Minibinder design against the Dictyoglomus ATP synthase epsilon chain

The target is the ATP synthase epsilon chain from Dictyoglomus.

Target sequence: MKRETSSKRLYLELSTPTKMVFRGFVDGVSVPIEDGMVGILPGHVNTLARVVPGIIKAKSGNRIIFLMVSEGFMEVAKDKVYIITEYGELGEKLNEEELKKEETELKNRLNQAQNYREREELRKSLLLNYLKQKALKLSQSVTYSTK

Starting binder sequence: MTDEELLKAMQETIQAMLKELLEIISNGEGSEEEVKRLFRQARQEARRLVRLQLRVRRRRRRRR

Folding the sequences together gives this model.
């Protein structure tokens, strides 16, 4: 017998111009917005906010989900959280070797770059690389606890 | 127009919509209703892109 419970949950959706990064139901989510971190639970008031680069943390049962994001926008309404960012990724999908290789390449390019715009783009890329590594580390450090 | 060209065109459209939305928010020029409308449009286009990507993947997997 299929039973639909009226548990208080959020629908969370994170997308970028290139893909759907995450969609699903969660118990709560914290999102980096321009005023700081905002915690969203079912019943949260209608909210529109600018998302800043950082880490999204969502809880779904015993699972904790970490996402990294760049700049974007968030809408909260009717227990639905919609986020669109220029870049985003699920922390657990990231590869440490690839991220460290990327970091080395970006640092080398920054060392050699003299153009102001190129240097600014490289610094932005390094910030995103740092956030990717942080999201991966957080995802790996989460352990199932029976406590 | 190839599927890859269509995907790229849709990606560029969504990137432009997001950039415009962020500019409106930063400048404080848009009304809340205009911001909500643009956000919903960008979201709908992103959903269409995902559907197209899945269709393209299925065509590439079907070899015969």
């Amino acid at each position: 017998m299929k039973r639909e419970t009226s548990s208080k949950r959020l629908y969370l959706e994170l997308s970028t111009p290139t893909k759907m990064v995450f969609r699903g139901f969660v118990d709560g989510v914290s999102v980096p917005i321009e005023d700081g971190m905002v915690g969203i639970l079912p019943g949260h008031v209608n909210t529109l906010a600018r998302v800043v680069p950082g880490i999204i943390k969502a809880k779904s049962g015993n699972r904790i989900i970490f996402l990294m994001v760049s700049e974007g926008f968030m809408e909260v309404a009717k227990d639905k959280v919609y986020i669109i960012t220029e870049y985003g990724e699920l922390g657990e999908k990231l590869n440490e070797e690839e991220l460290k290789k990327e970091e080395t390449e970006l640092k080398n390019r920054l060392n050699q770059a003299q153009n102001y715009r190129e240097r600014e783009e490289l610094r932005k890329s390094l910030l995103l690389n740092y956030l990717k590594q942080k999201a991966l580390k957080l995802s790996q450090s989460v352990t199932y606890s029976t406590k | 127009m190839t599927d890859e060209e269509l995907l790229k065109a849709m990606q560029e459209t969504i990137q432009a919509m997001l950039k415009e939305l962020l500019e409106i928010i930063s400048n404080g020029e848009g009304s809340e209703e205009e911001v909500k409308r643009l956000f919903r449009q960008a979201r709908q286009e992103a959903r269409r892109l995902v559907r197209l990507q899945l269709r393209v993947r299925r065509r590439r997997r079907r070899r015969r």

All structures and binding changes here are computed predictions, with nothing measured at the bench.

Trial 1. Glu32Lys + Lys36Arg scores above the starting design and becomes the running best. The starting binder cannot be placed reliably on the target. Now Arg36, in the binder's second helix, forms a salt bridge with target Glu75, while Lys32 grazes target Leu48. Arginine's broad, positively charged head may help anchor the helix on the glutamate, although the two mutations are not tested separately.

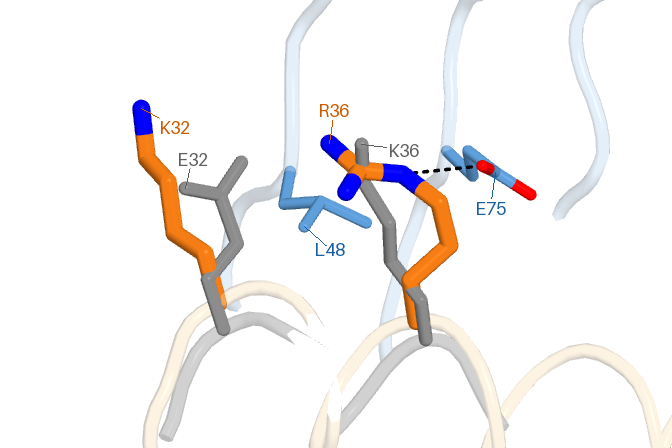
Lys36Arg and Glu32Lys, with old side chains in gray, new ones in orange, and target Leu48 and Glu75 in blue. These views use one predicted model apiece and draw its polar contacts as dashes; the discussion ignores those that don't recur across predictions.

Trial 2. Leu22Phe + Gln53Leu ranks far lower than the running best and is dropped. Leu22, in the first helix, normally rests against target Arg50 and Gly72, and Gln53, in the second, hydrogen-bonds to the backbone of target Thr18. The mutant has no dependable binding mode. Leucine's side chain cannot make that hydrogen bond, and phenylalanine may fit poorly at position 22.

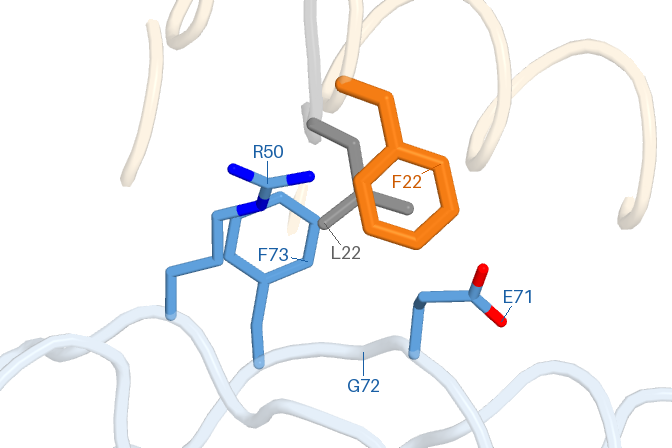
Leu22Phe beside target Arg50, Glu71, Gly72 and Phe73.

Trial 3. With Leu22Phe + Ser26Lys + Arg36His + Arg47Lys, computed binding goes down sharply, and the set is discarded. The binder's placement is again uncertain. Besides repeating Phe22, the set replaces the arginines that form salt bridges with target Glu75 and Glu13. It also puts a positive charge where Ser26 brushes target Arg50. Any of these changes could contribute.

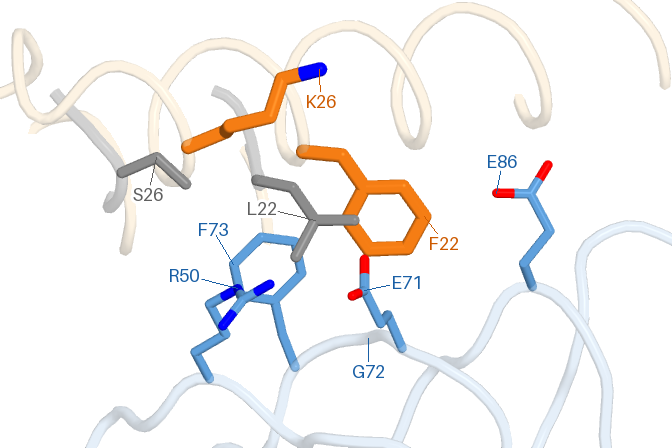
Leu22Phe and Ser26Lys with target Arg50, Glu71, Gly72, Phe73 and Glu86.

Trial 4. Gln15Lys + Leu21Val improves predicted binding, and both first-helix mutations are carried forward. Lys15 keeps the glutamine's contact with target Pro17 but gives up its hydrogen bond to target Glu86. Val21 lies against target Phe73, as the leucine did. A positive charge near Glu86 might help, but no salt bridge appears, and the contacts do not explain the gain.

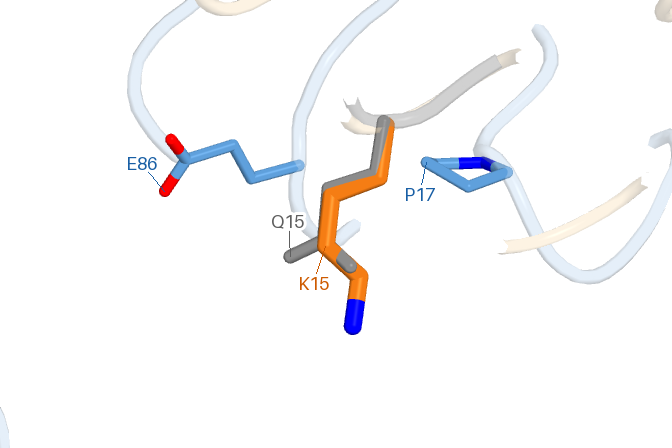
Gln15Lys next to target Pro17 and Glu86.

Trial 5. Lys15Tyr + Leu22Met + Leu49Phe + Gln53Asn scores far below the running best and is not kept. Asn53, one carbon shorter than glutamine, loses the hydrogen bond to target Thr18, and Met22 loses contact with target Arg50. Tyr15 adds packing against target Glu86, and Phe49 stays on Thr18. Elsewhere, binder Gln11 leaves target Pro17, and binder Arg47 comes close to the like-charged target Arg23. These scattered changes suggest that the helices settle less favorably.

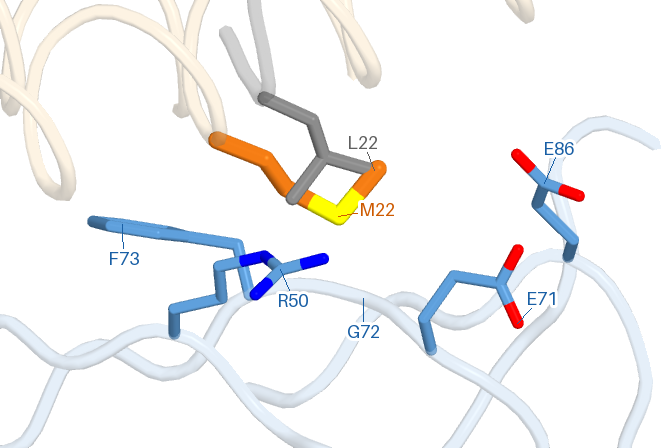
Leu22Met among target Arg50, Glu71, Gly72, Phe73 and Glu86.

Trial 6. Arg47His + Val50Ala is predicted to stabilize the complex and gives the new running best. In the second helix, Arg47 had a salt bridge with target Glu13 and a hydrogen bond to target Tyr82. His47 instead sits against Glu13 and hydrogen-bonds to it. Ala50 trades the valine's packing against target Met20 for a faint contact with target Arg23. Histidine may suit this spot because it offers Glu13 a polar partner while bringing less positive charge near Arg23, but its share of the gain is unknown.

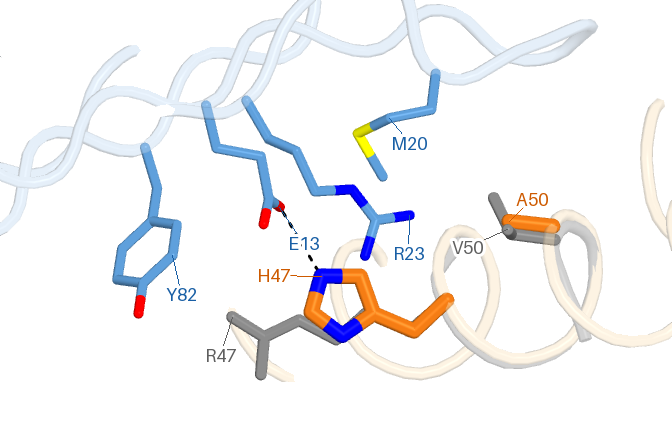
Arg47His and Val50Ala with target Glu13, Met20, Arg23 and Tyr82.

Trial 7. For Val21Phe + Arg36Ala + Phe39Leu + Ala50Val, predicted binding is greatly reduced, so the running best stands. No reliable arrangement of the complex emerges. Ala36 cannot form the salt bridge with target Glu75, and Leu39 removes a ring that spans target Phe73, Glu75, Tyr82, Ile83 and Ile84. Those losses are plausible causes, though the added bulk at binder positions 21 and 50 may also matter.

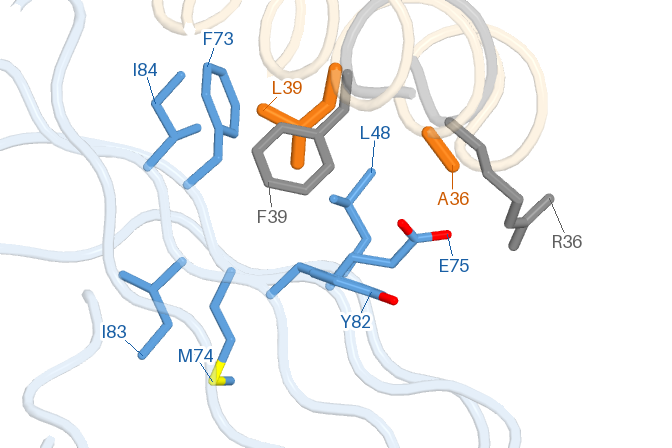
Phe39Leu and Arg36Ala facing target residues including Leu48, Phe73, Glu75, Tyr82 and Ile84.

Trial 8. Ile14Val + Ser26Ala ranks lower and is set aside. In the first helix, the smaller Val14 still meets target Pro17, while Ala26 lacks the hydroxyl that now hydrogen-bonds to target Arg50 in the running best. The backbone of binder Leu22 also loses its hydrogen bond to Arg50, and binder Leu49 leaves target Thr18. Either thinner packing or the missing hydroxyl could account for the decline.

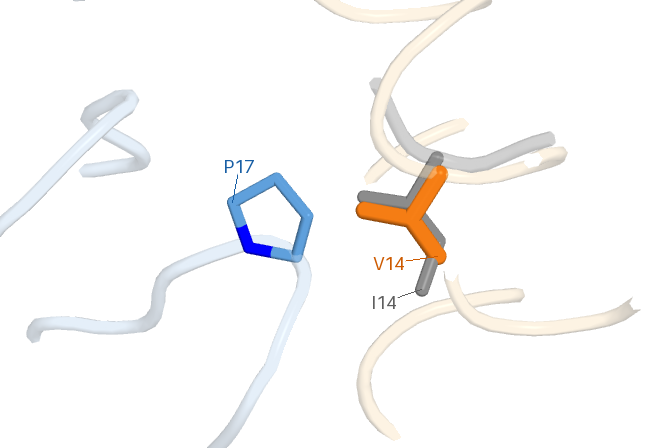
Ile14Val beside target Pro17.

Trial 9. Lys15Gln + Leu18Phe + Ile25Leu + Val35Leu is predicted to destabilize the complex severely and is rejected. Phe18 keeps the leucine's contacts with target Gly72, Ile84, Thr85 and Glu86 and adds target Pro17. Gln15 and Leu25 retain their partners, but Leu35 comes away from target Phe73, binder Gln11 from Pro17, and binder Phe39 from target Ile83. The larger ring at 18 may gain contact at its neighbors' expense, although nothing isolates its effect.

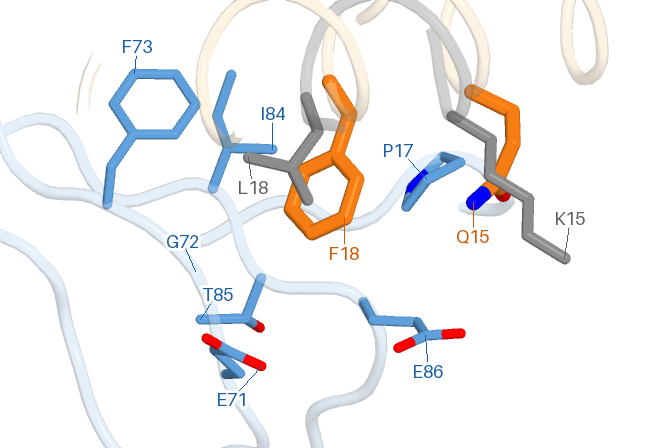
Leu18Phe and Lys15Gln with target residues including Pro17, Gly72, Ile84, Thr85 and Glu86.

Trial 10. Phe39Ile + Ala42Gly scores far below the running best, which stays in place. Ile39 still reaches target Phe73 and Glu75 but no longer the strand carrying target Tyr82, Ile83 and Ile84. Binder Val35 shifts from Phe73 to target Leu48. Gly42, like the alanine, only skims Ile84. Isoleucine seems too small to span the surface that the flat ring covers, and glycine may also loosen the second helix.

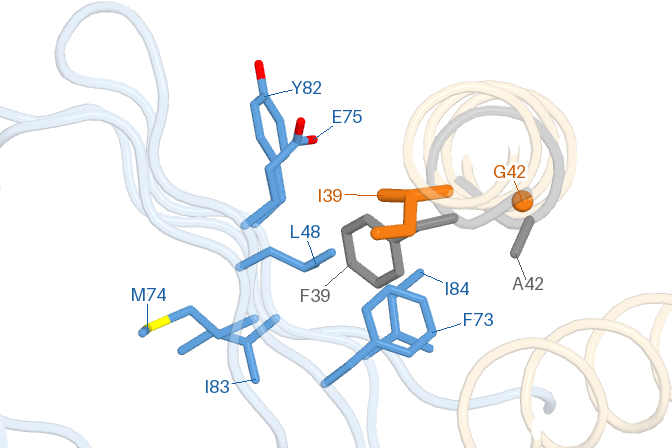
Phe39Ile and Ala42Gly opposite target residues including Phe73, Glu75, Tyr82, Ile83 and Ile84.

Trial 11. Val21Ile + Arg40Trp leaves predicted binding essentially unchanged and is not adopted. Ile21 preserves the hydrophobic contact with target Phe73. Arg40 has only a marginal contact with target Glu75 at this stage, and Trp40 finds no lasting partner. The hydrogen bond between the binder's Leu22 backbone and target Arg50 disappears too, which suggests that it is dispensable.

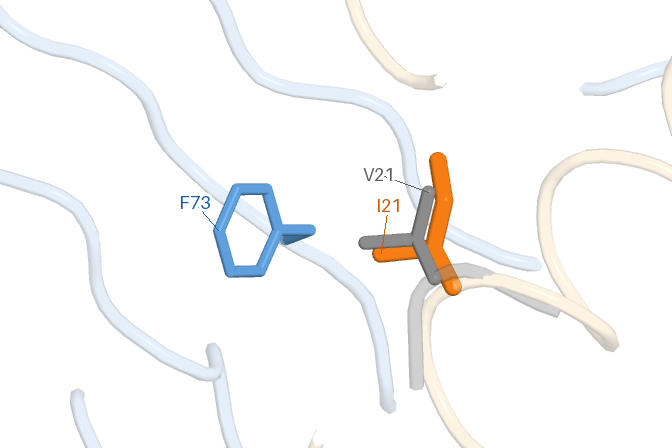
Val21Ile next to target Phe73.

Trial 12. With Lys15His + Leu22Asn, computed binding goes down steeply, and neither mutation is retained. His15 hydrogen-bonds to target Glu86 and Asn22 to target Arg50. However, Asn22 loses the leucine's packing against target Arg50, Glu71 and Gly72, and binder Leu18 leaves target Thr85. New hydrogen bonds must compete with water, and here they apparently fail to repay the lost packing or the loss of the lysine.

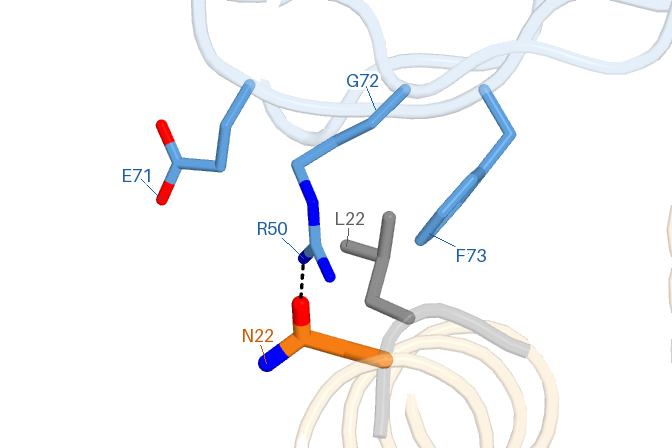
Leu22Asn with target Arg50, Glu71, Gly72 and Phe73.

Trial 13. Ile25Val + Phe39Leu + Arg40Lys + Arg43Phe ranks far lower and is dropped. Leu39 touches target Leu48 and Phe73 but gives up target Glu75, Tyr82, Ile83 and Ile84. Phe43, a helical turn away, spreads from Tyr82 onto Ile83 and Ile84. Val25 stays on Phe73, and Lys40 makes no persistent contact. The likeliest reading is that a ring at binder position 43 cannot stand in for the one at 39.

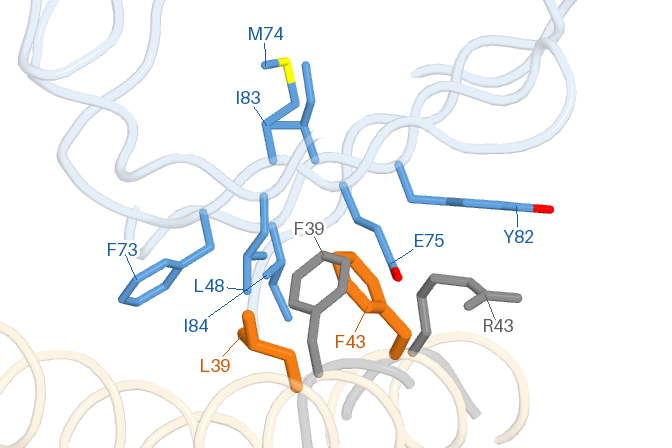
Phe39Leu and Arg43Phe with target residues including Leu48, Phe73, Tyr82, Ile83 and Ile84.

Trial 14. With Leu7Asp + Ile25Val + Val35Ile + Ala42Leu, computed binding goes up, and all four mutations enter the running best. Leu42 rests against target Ile84, which the alanine hardly reached. Val25 and Ile35 remain on target Phe73, Val25 adds target Arg50, and binder Phe39 picks up target Met74. Position 7 has no regular target contact before or after. Binder Lys32 leaves target Leu48, and the Leu22 backbone bond to Arg50 is lost. A closer hydrophobic fit around Phe73 and Ile84 probably explains the gain, but it belongs to the set as a whole.

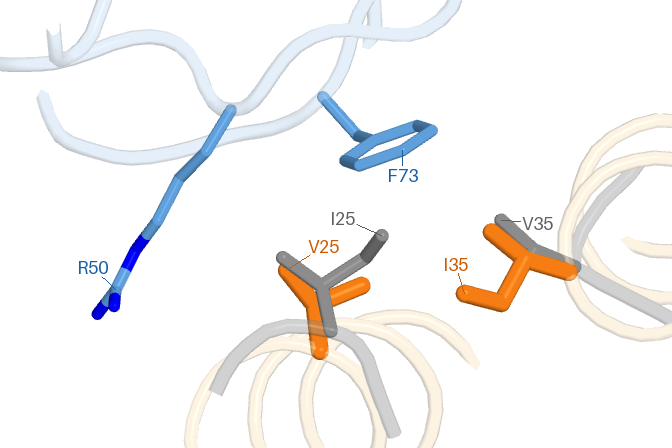
Ile25Val and Val35Ile beside target Arg50 and Phe73.

Trial 15. Lys15Tyr + Phe39Asp is predicted to destabilize the complex greatly and is discarded. The binder no longer takes up a well-defined position. Tyr15 replaces the lysine on target Pro17, and Asp39 replaces the ring lying across target Phe73, Met74, Glu75, Tyr82 and Ile84. A short acidic side chain on a largely hydrophobic patch, beside another acid, is the more likely cause, though Tyr15 may contribute.

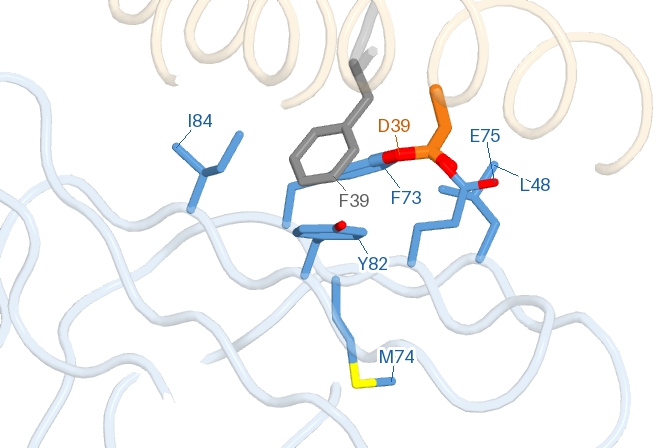
Phe39Asp facing target Leu48, Phe73, Met74, Glu75, Tyr82 and Ile84.

Trial 16. His47Leu + Leu49Tyr scores far below the running best and is not carried forward. Leu47 loses the histidine's hydrogen bond and packing with target Glu13 and merely brushes target Arg23. Tyr49 keeps the contact with target Thr18 and extends to target Pro17, while binder Gln11 loses Pro17. Depriving Glu13 of its polar partner is probably costly, and the tyrosine may also displace Gln11.

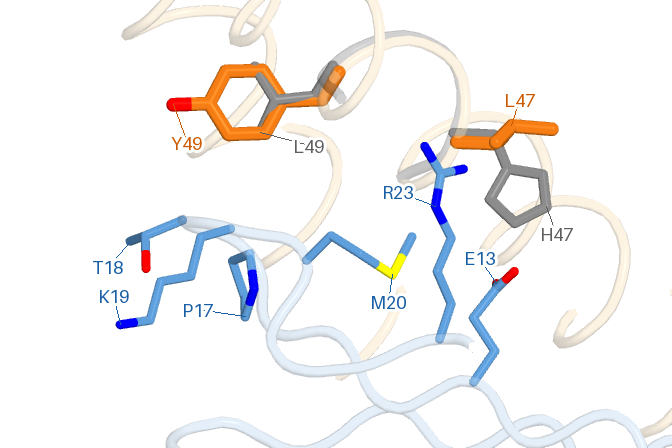
Leu49Tyr and His47Leu with target residues including Glu13, Pro17, Thr18 and Arg23.

The best design overall comes from trial 14. It ranks far higher than the starting binder, and its interface is predicted with confidence. It carries Leu7Asp + Gln15Lys + Leu21Val + Ile25Val + Glu32Lys + Val35Ile + Lys36Arg + Ala42Leu + Arg47His + Val50Ala.

Final binder sequence: MTDEELDKAMQETIKAMLKEVLEIVSNGEGSKEEIRRLFRQLRQEAHRLARLQLRVRRRRRRRR

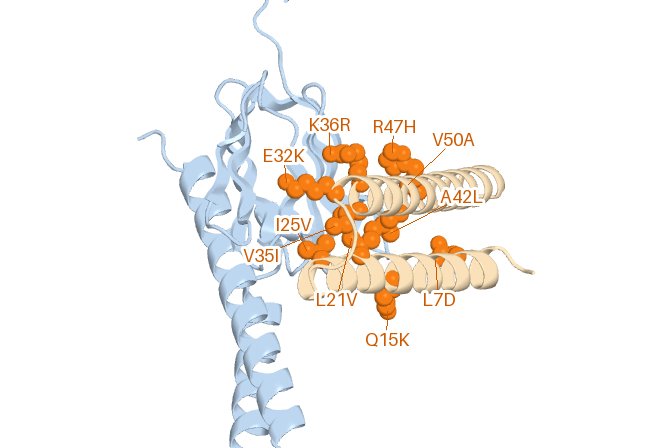
The whole final complex, with the target in pale blue, the binder in pale orange, and side chains that differ from the start as orange spheres.

For this target, the predictions favor two helices that lay hydrophobic side chains across the strands bearing target Phe73 and Ile84. Since every trial combines mutations, the preferences at single positions are inferences. The clearest is for phenylalanine at binder position 39, where the ring spans both strands. Around it, aliphatic binder residues are favored: valine or isoleucine at 21, 25 and 35 against target Phe73, Leu42 against target Ile84, Leu22 against target Glu71 and Gly72, and Leu18 against target Pro17, Thr85 and Glu86.

At the edges, the predictions favor matched polar partners. Binder Arg36 pairs with target Glu75, joined in the final model by the apparently more replaceable Arg40. Binder His47 hydrogen-bonds to target Glu13, and binder Gln53 is long enough to reach the backbone of target Thr18. Binder Gln11, Ile14, Lys15 and Leu49 cover the target loop at Pro17 and Thr18.

The changes to avoid are those that accompany large losses in predicted binding: an aliphatic or acidic residue at binder position 39, phenylalanine, methionine or asparagine at 22, aromatic rings in place of Lys15, Leu18 or Leu49, and loss of the polar contacts at 36, 47 and 53. The predictions generally favor preserving the central packing over adding a ring or hydrogen bond that disturbs it.